Designing a minibinder against ribonuclease VapC

The target is ribonuclease VapC from Actinomycetota, with the sequence: MARLILDTGVLVAGVRGSGPLGALARTDDVGLPAIAVAEYLAGTLLDADPGRSAAQRAFLDEILQVVPVLDYDEGVAEHHAALLAHTRRSGEACGAHDLIIAATARSADRTIVTTDARAGFGELPGVEVRVVRP

The starting minibinder is: MSRRERERRLEILAEFAVRMRSINDKYDRVAAGPPGEDTDRAFAEITAEYLEAVRDKNARLARI

Predicted complex (target, then binder):
Amino acid sequence: MARLILDTGVLVAGVRGSGPLGALARTDDVGLPAIAVAEYLAGTLLDADPGRSAAQRAFLDEILQVVPVLDYDEGVAEHHAALLAHTRRSGEACGAHDLIIAATARSADRTIVTTDARAGFGELPGVEVRVVRP
Amino acid sequence: MSRRERERRLEILAEFAVRMRSINDKYDRVAAGPPGEDTDRAFAEITAEYLEAVRDKNARLARI
């Protein structure tokens, strides 16, 4: 049983009934970063179709009953600041969104699961990534 | 947790996500720019903005 944290893409696939979320949740300790949940929720609020928006909200509610949300708190912010400093010292590029997911993962001592082998996590200190098939 | 409380928490998180996206856009823009004192100052401001955003979100969650 591994301690995992899922990226936004895995959450989106799971809402659509695909991807690794269901299988991983049955076999491992899986969490969702608050920023990914919040991005998904913001997207549902921008959806012009109220029926689709409501369905997306209801499905997210179901997922959150069994998958904990890993909050972006001051502890995560400390890890985030450390990763920001690292990217400045090393010159290694890493997008702002991926650094937040990595900071959340570091704070919670969890391995990031992504379906994108080219995800922008780079070689960040204290960050483990598992690439899985979509 | 009641349905009303859950909905309020999700709203606070969504507003937090919008604020974080704005800060993330600033980070990506500054990171693409040249090194120097202006860039270093901008990163320090960005770090402070992240901390302020999280403190505000937590304070709002605590008030539900």
């Amino acid at each position: 049983m591994a301690r995992l944290i899922l990226d936004t893409g895995v959450l989106v696939a799971g809402v659509r009934g695909s991807g690794p979320l269901g299988a991983l949740a049955r076999t491992d300790d899986v969490g969702l970063p608050a920023i990914a949940v919040a991005e998904y929720l913001a997207g549902t609020l921008l959806d012009a179709d109220p029926g689709r928006s409501a369905a997306q909200r209801a499905f997210l509610d179901e997922i959150l009953q069994v998958v904990p949300v890993l909050d972006y708190d001051e502890g995560v912010a400390e890890h985030h600041a450390a990763l920001l400093a690292h990217t400045r010292r090393s010159g290694e590029a890493c997008g702002a969104h991926d650094l937040i997911i990595a900071a959340t993962a570091r704070s919670a001592d969890r391995t990031i699961v992504t379906t994108d082998a080219r995800a922008g996590f780079g070689e960040l200190p204290g960050v483990e990534v598992r690439v899985v098939r979509p | 947790m009641s349905r009303r409380e859950r909905e309020r928490r999700l709203e606070i998180l969504a507003e937090f996500a919008v604020r974080m996206r704005s800060i993330n856009d600033k980070y990506d823009r500054v990171a693409a720019g040249p090194p120097g004192e202006d860039t270093d100052r901008a990163f320090a401001e960005i770090t402070a903005e992240y901390l302020e955003a999280v403190r505000d979100k937590n304070a709002r969650l605590a008030r539900i």

Every structure and binding outcome here comes from prediction, and none from measurement.

In the first trial we make the substitution Tyr50Ser, and the predicted outcome is a large decline in binding. In the parent, our best design so far, Tyr50 on the binder's second helix rests against the target's His80 and Leu84. Serine is probably too short to fill that space, though the variant cannot be placed reliably enough to check.

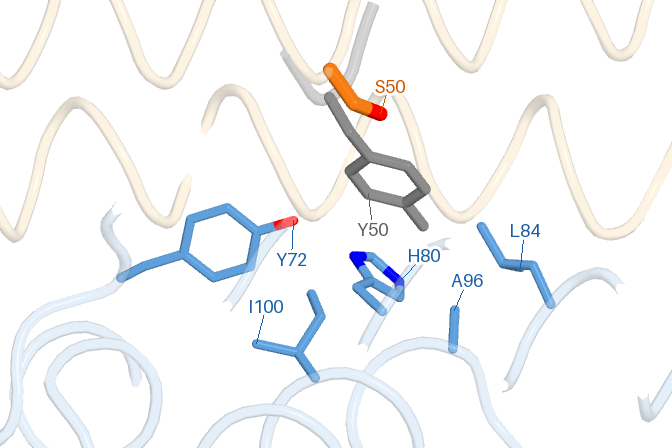
Tyr50Ser near the target's His80 and Leu84, with the old side chain gray, the new one orange and target residues blue. Each close-up shows one of several predicted models, with close polar atoms joined by dashes; some don't hold up in repeat predictions, and the text doesn't count them.

Next, Tyr50Phe is predicted to be strongly affinity-lowering. Phenylalanine keeps the ring that lay against the target's His80 and Leu84 and drops only the hydroxyl, yet the binding arrangement again becomes uncertain. The parent's contacts don't explain this, and we keep tyrosine.

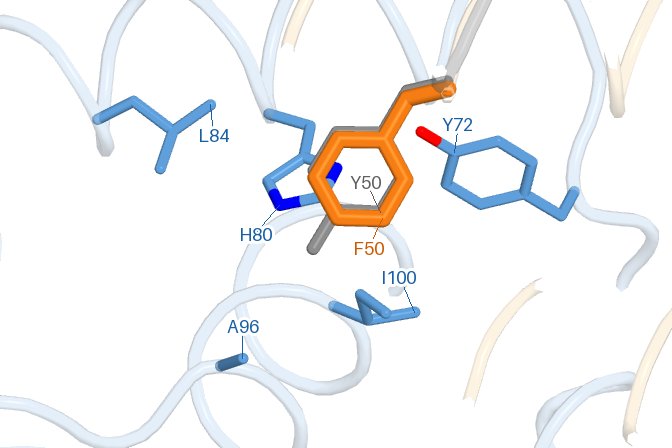
Tyr50Phe, laid onto the parent's pose, near the target's His80 and Leu84.

When we model Lys57Gln, the complex is about as stable as before. Lys57, late in the second helix, forms a salt bridge with the target's Asp71 and a hydrogen bond to the backbone of its Tyr72. Neutral glutamine only grazes Tyr72, so those interactions seem to contribute little. The parent stays.

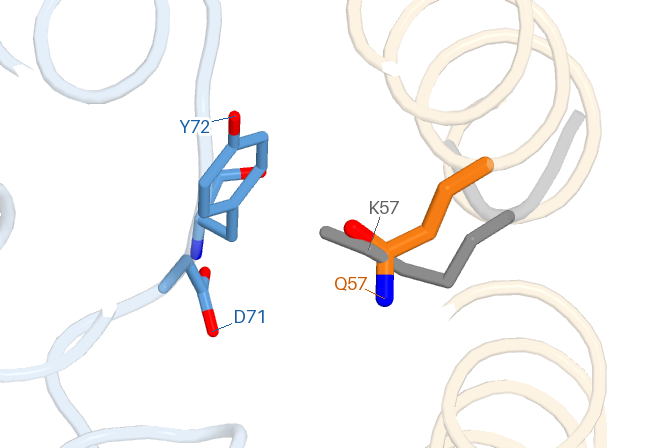
Lys57Gln beside the target's Asp71 and Tyr72.

For predicted binding, Ala17Leu is highly beneficial. Alanine, midway along the first helix, touches the target's Ala38, and leucine reaches Ala34 as well. Small target side chains plausibly leave room for a larger hydrophobic partner. Other contacts change too: the binder's Tyr27 trades a hydrogen bond with the target's Thr87 for one to the Cys94 backbone and settles against Gly95, while the binder's Leu10 and Met20 leave the target's Leu41 and Ile35, respectively. The gain may therefore not be purely local. This variant becomes the parent.

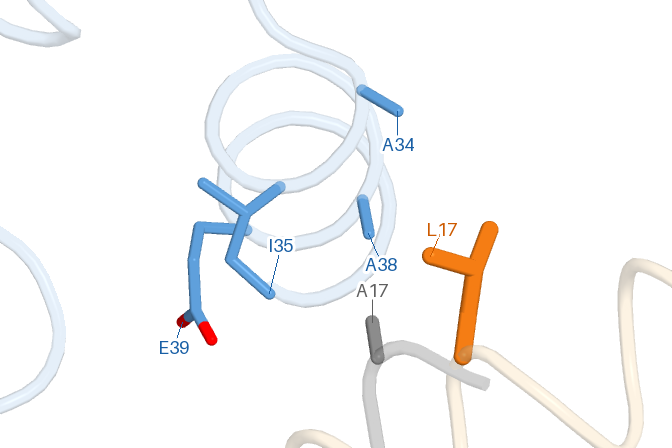
Ala17Leu with the target's Ala34, Ile35, Ala38 and Glu39.

The Leu51Val variant is expected to bind less strongly than that parent. Leu51, on the second helix, just brushes the target's Ala77, and the shorter valine finds no lasting partner. Meanwhile, the target's Leu84 loses the binder's Phe43 and picks up its Tyr50. These small changes don't clearly account for the decline, and Leu51 stays.

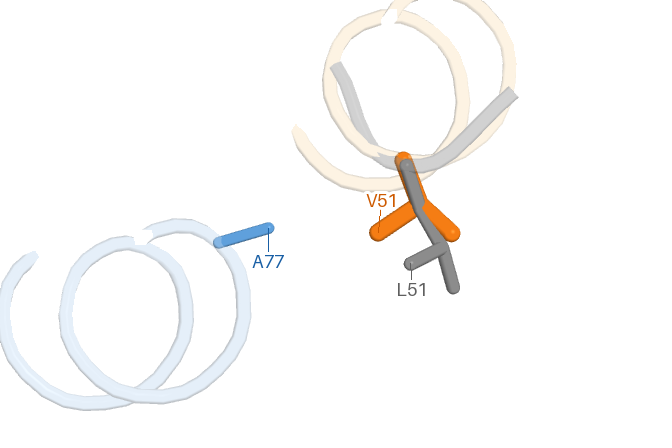
Leu51Val near the target's Ala77.

Now we make Leu17Glu, Met20Phe and Arg21Asn together, all on the first helix, and the computed result is a steep decline. The binder shifts. Glu17 keeps the target's Ala38 but exchanges Ala34 for Glu39 and Ala42. Phe20 adds the target's Ile35 and Ile100 to methionine's contact with Tyr72, and Asn21 loses arginine's faint touch on the target's Ala42. Placing a carboxylate beside Glu39 could be costly, but we cannot single out one substitution. None is kept.

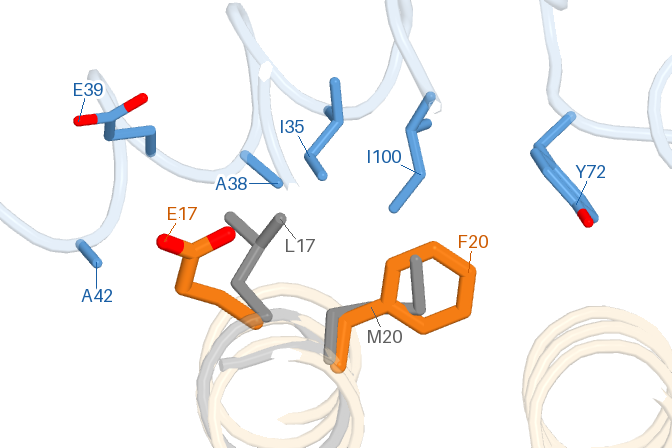
Leu17Glu and Met20Phe near the target's Ile35, Ala38, Glu39 and Tyr72, with the old binder laid onto the new pose.

Phe43Gln comes out as affinity-preserving in the prediction. Phe43, early in the second helix, lies against the target's Leu84 and Arg88. Glutamine retains only Arg88, and the binder's Asp40 loses its salt bridge to that residue. However, the binder's Thr47 and Tyr50 now meet Leu84, which may compensate for the missing ring. The parent is unchanged.

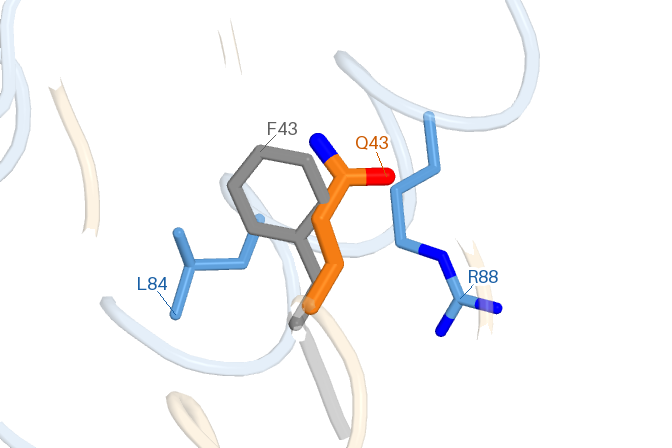
Phe43Gln beside the target's Leu84 and Arg88.

When Leu10Asp, Leu51Val and Val54His are modeled together, the complex is stabilized. The binder again shifts. On the first helix, Leu10 had no lasting contact, whereas Asp10 lies against the target's Leu41 and forms a salt bridge with its Arg57. The binder's Arg9 also pairs with the target's Asp61, so opposite charges are now matched along this edge.

On the second helix, Val54 had covered the target's Tyr72, Asp73 and Glu74. Val51 takes over that stretch, and His54 sits against the target's Asp71 and Tyr72. Notice that Leu51Val was unfavorable alone; its value may depend on the new position of the helix. We cannot divide the credit, and all three substitutions enter the parent.

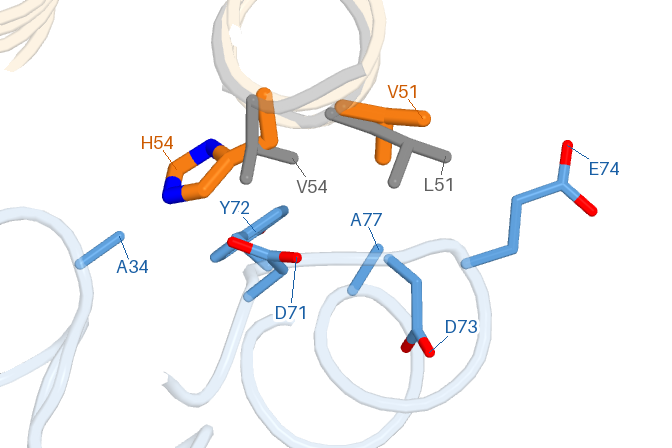
Val54His and Leu51Val along the target's Asp71 to Glu74, with the old binder laid onto the new pose.

Asn58Thr is inconsequential for predicted binding. Asn58, toward the end of the second helix, hydrogen-bonds to the target's Asp71, and threonine does the same. Either small donor apparently suits this carboxylate, and we keep asparagine.

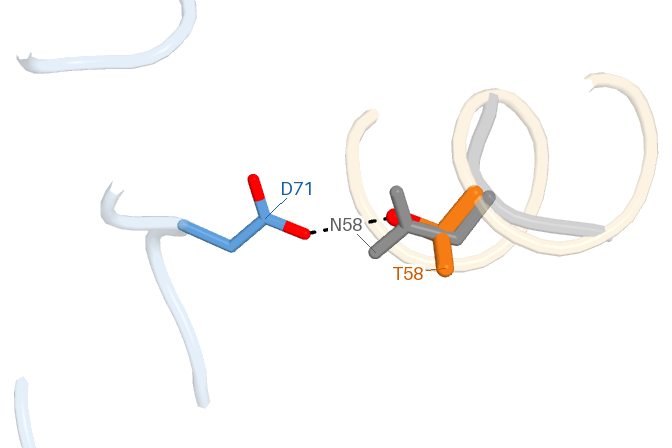
Asn58Thr beside the target's Asp71.

The Tyr27His variant is predicted to bind more strongly than the parent. Tyr27, late in the first helix, lies against the target's Leu84, Ala96 and Leu99. The smaller histidine keeps Ala96 and makes a hydrogen bond to the target's His80. The binder's Asp28 and His54 also gain hydrogen bonds, to the backbone of the target's Ala96 and Tyr72 respectively. A compact polar ring may let the binder seat better, outweighing the lost hydrophobic contact. His27 is carried forward.

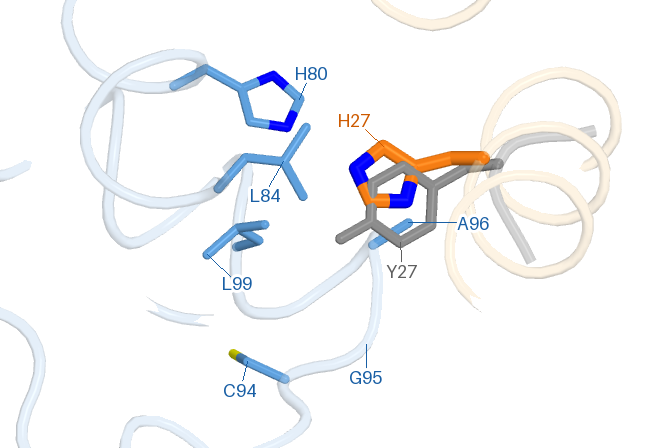
Tyr27His among the target's His80, Leu84, Ala96 and Leu99.

We then combine Phe43Asp, Thr47Ser and Lys57Ala on the second helix, and predicted binding falls sharply. In the parent, Phe43 covers the target's Leu84 and Arg88, Thr47 touches its His80, and Lys57 pairs with its Asp71. The variant has no dependable placement. Glutamine was tolerated at 43 and at 57 in earlier parents, so perhaps a charge near Leu84, or trimming several contacts at once, is the difficulty. We discard all three.

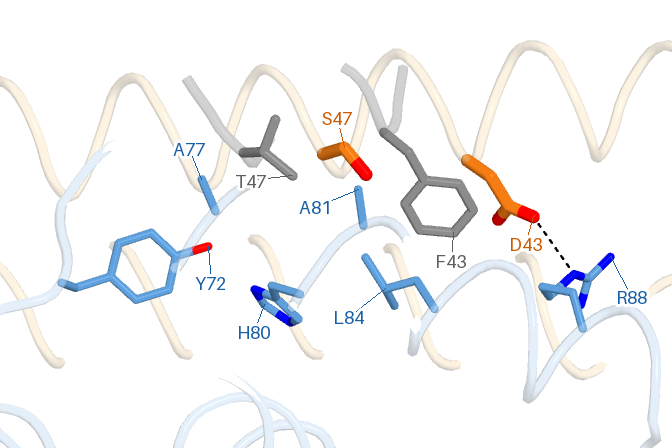
Phe43Asp and Thr47Ser near the target's His80, Leu84 and Arg88.

Tyr50Ile is classed as affinity-preserving by the prediction. In this parent, Tyr50 contacts the target's Tyr72, His80 and Ile100. Isoleucine keeps Tyr72 and Ile100, though the binder's His54 loses its backbone hydrogen bond. Hydrophobic packing without a ring seems sufficient here. The earlier phenylalanine result came from a different parent and remains unexplained. Tyr50 stays.

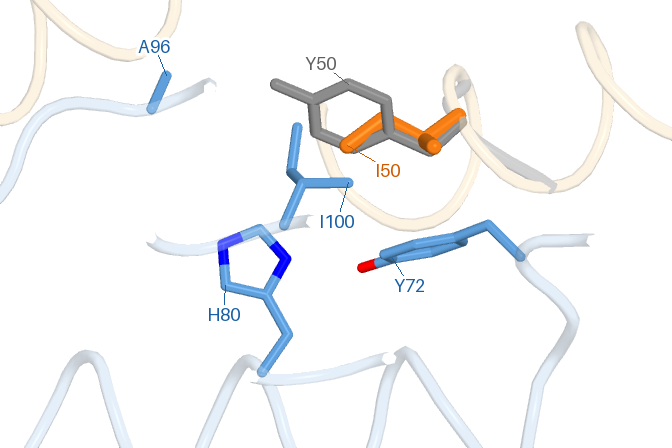
Tyr50Ile among the target's Tyr72, His80 and Ile100.

When Asp28Met is modeled, the complex is greatly destabilized. Asp28, on the first helix, hydrogen-bonds to the backbone of the target's Ala96. Methionine cannot replace that carboxylate and hardly reaches Ala96. The binder's His27 also loses its bond to the target's His80, although the binder's Asn24 gains contact with the target's His97. A short hydrogen-bond acceptor probably helps hold this end of the helix, so we retain Asp28.

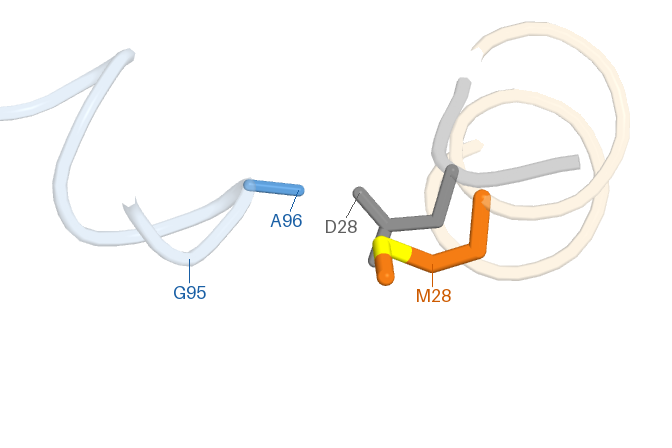
Asp28Met beside the target's Gly95 and Ala96.

For computed binding, Asn24Met makes little difference. One helical turn before Asp28, Asn24 touches the target's Ala96, and the longer methionine extends to its Ile35, His97 and Ile100 as well. But the binder's His27 and His54 both lose their hydrogen bonds, so added packing may be offset by lost polar contacts. The parent stands.

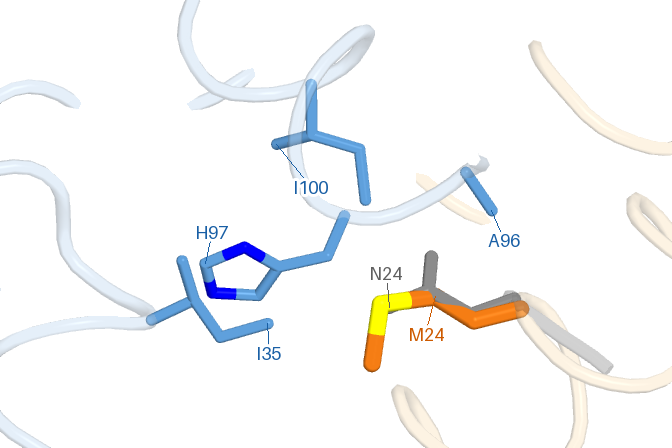
Asn24Met among the target's Ile35, Ala96, His97 and Ile100.

A variant carrying Leu17Ala, Thr47Leu and His54Asn is expected to bind about as strongly as the parent. Ala17 keeps the target's Ala38 but gives up Glu39, while Leu47 adds the target's Ala81 to the existing His80 contact. Asn54 reproduces histidine's contacts with the target's Asp71 and Tyr72, including the backbone hydrogen bond. Undoing Ala17Leu thus has no evident cost in this combination. Either the other substitutions compensate, or leucine matters less since the binder shifted. We keep the parent.

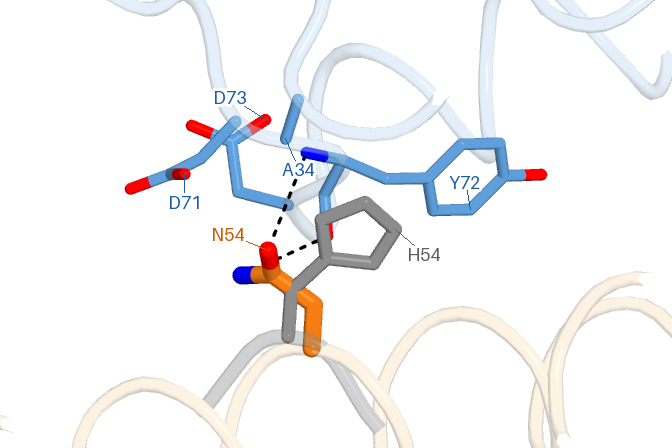
His54Asn beside the target's Asp71, Tyr72 and Asp73.

With the substitution Tyr50Arg, the predicted outcome is a decline. Arginine still reaches the target's Tyr72 and Ile100 but leaves its His80. The binder's His27 loses its bond to His80 too, and the binder's Val51 leaves the target's Glu74. Since isoleucine held the same partners without penalty, the likely trouble is a positive charge in a largely hydrophobic spot. Arginine is not adopted.

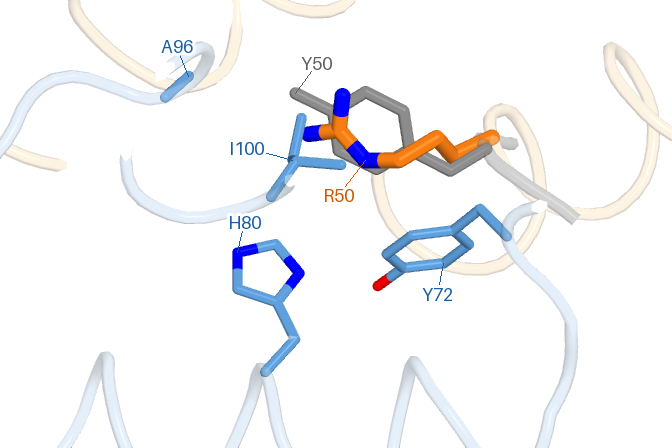
Tyr50Arg among the target's Tyr72, His80 and Ile100.

Thr47Leu on its own is predicted to preserve affinity. Threonine touches the target's His80, and leucine spreads onto Ala77 and Ala81 too, while the binder's His54 loses its backbone hydrogen bond. The extra packing brings no net benefit, which makes it a doubtful explanation for why Leu17Ala was tolerated. Thr47 stays.

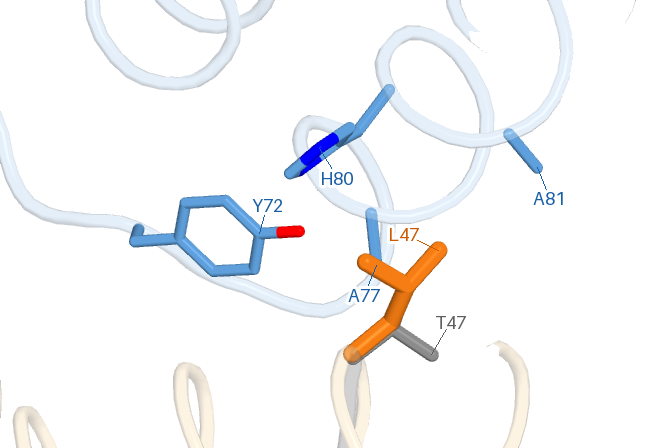
Thr47Leu beside the target's Ala77, His80 and Ala81.

The best design overall is the one from the Tyr27His trial, carrying Leu10Asp, Ala17Leu, Tyr27His, Leu51Val and Val54His. It is predicted to bind far better than the starting design, with a confidently modeled interface, and its sequence is: MSRRERERRDEILAEFLVRMRSINDKHDRVAAGPPGEDTDRAFAEITAEYVEAHRDKNARLARI

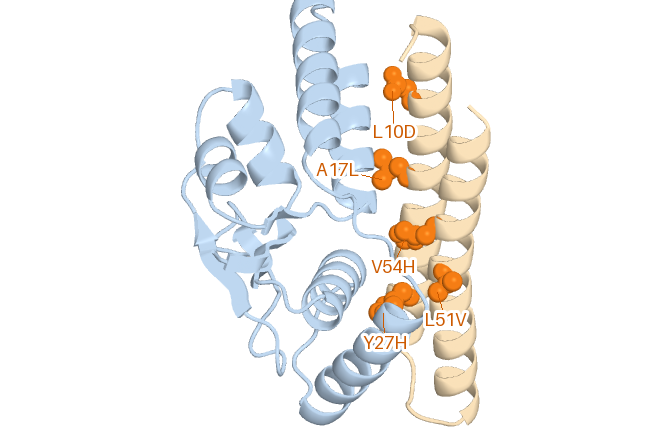
The whole final complex, with the target pale blue, the binder pale orange and the side chains that differ from the start as orange spheres.

So what does this target want? On the binder's first helix, the predictions favor hydrophobic side chains at 13, 16, 17 and 20, facing the target's Ala34, Ile35, Ala38 and Leu41, although the benefit of Leu17 appears to depend on context. At one end of that patch, the binder's Arg9 and Asp10 complement the target's Asp61 and Arg57. Beyond the other, the predictions favor histidine at 27, near the target's His80, and aspartate at 28, against the backbone of its Ala96.

On the second helix, they favor tyrosine at 50 against the target's Tyr72 and Ile100, with isoleucine an equal in the final setting. Val51 and a hydrogen-bonding residue at 54 suit the target's loop around Tyr72, each seen to work only in combination. Binder positions 24, 43, 47, 57 and 58 each accept a single substitution without gain.

The predictions argue against serine, phenylalanine or arginine at 50, methionine at 28, and valine at 51 on its own. They also disfavor the combinations that put acidic residues at 17 or 43. And simply touching more of the target, as Met24 and Leu47 do, is not enough to improve predicted binding.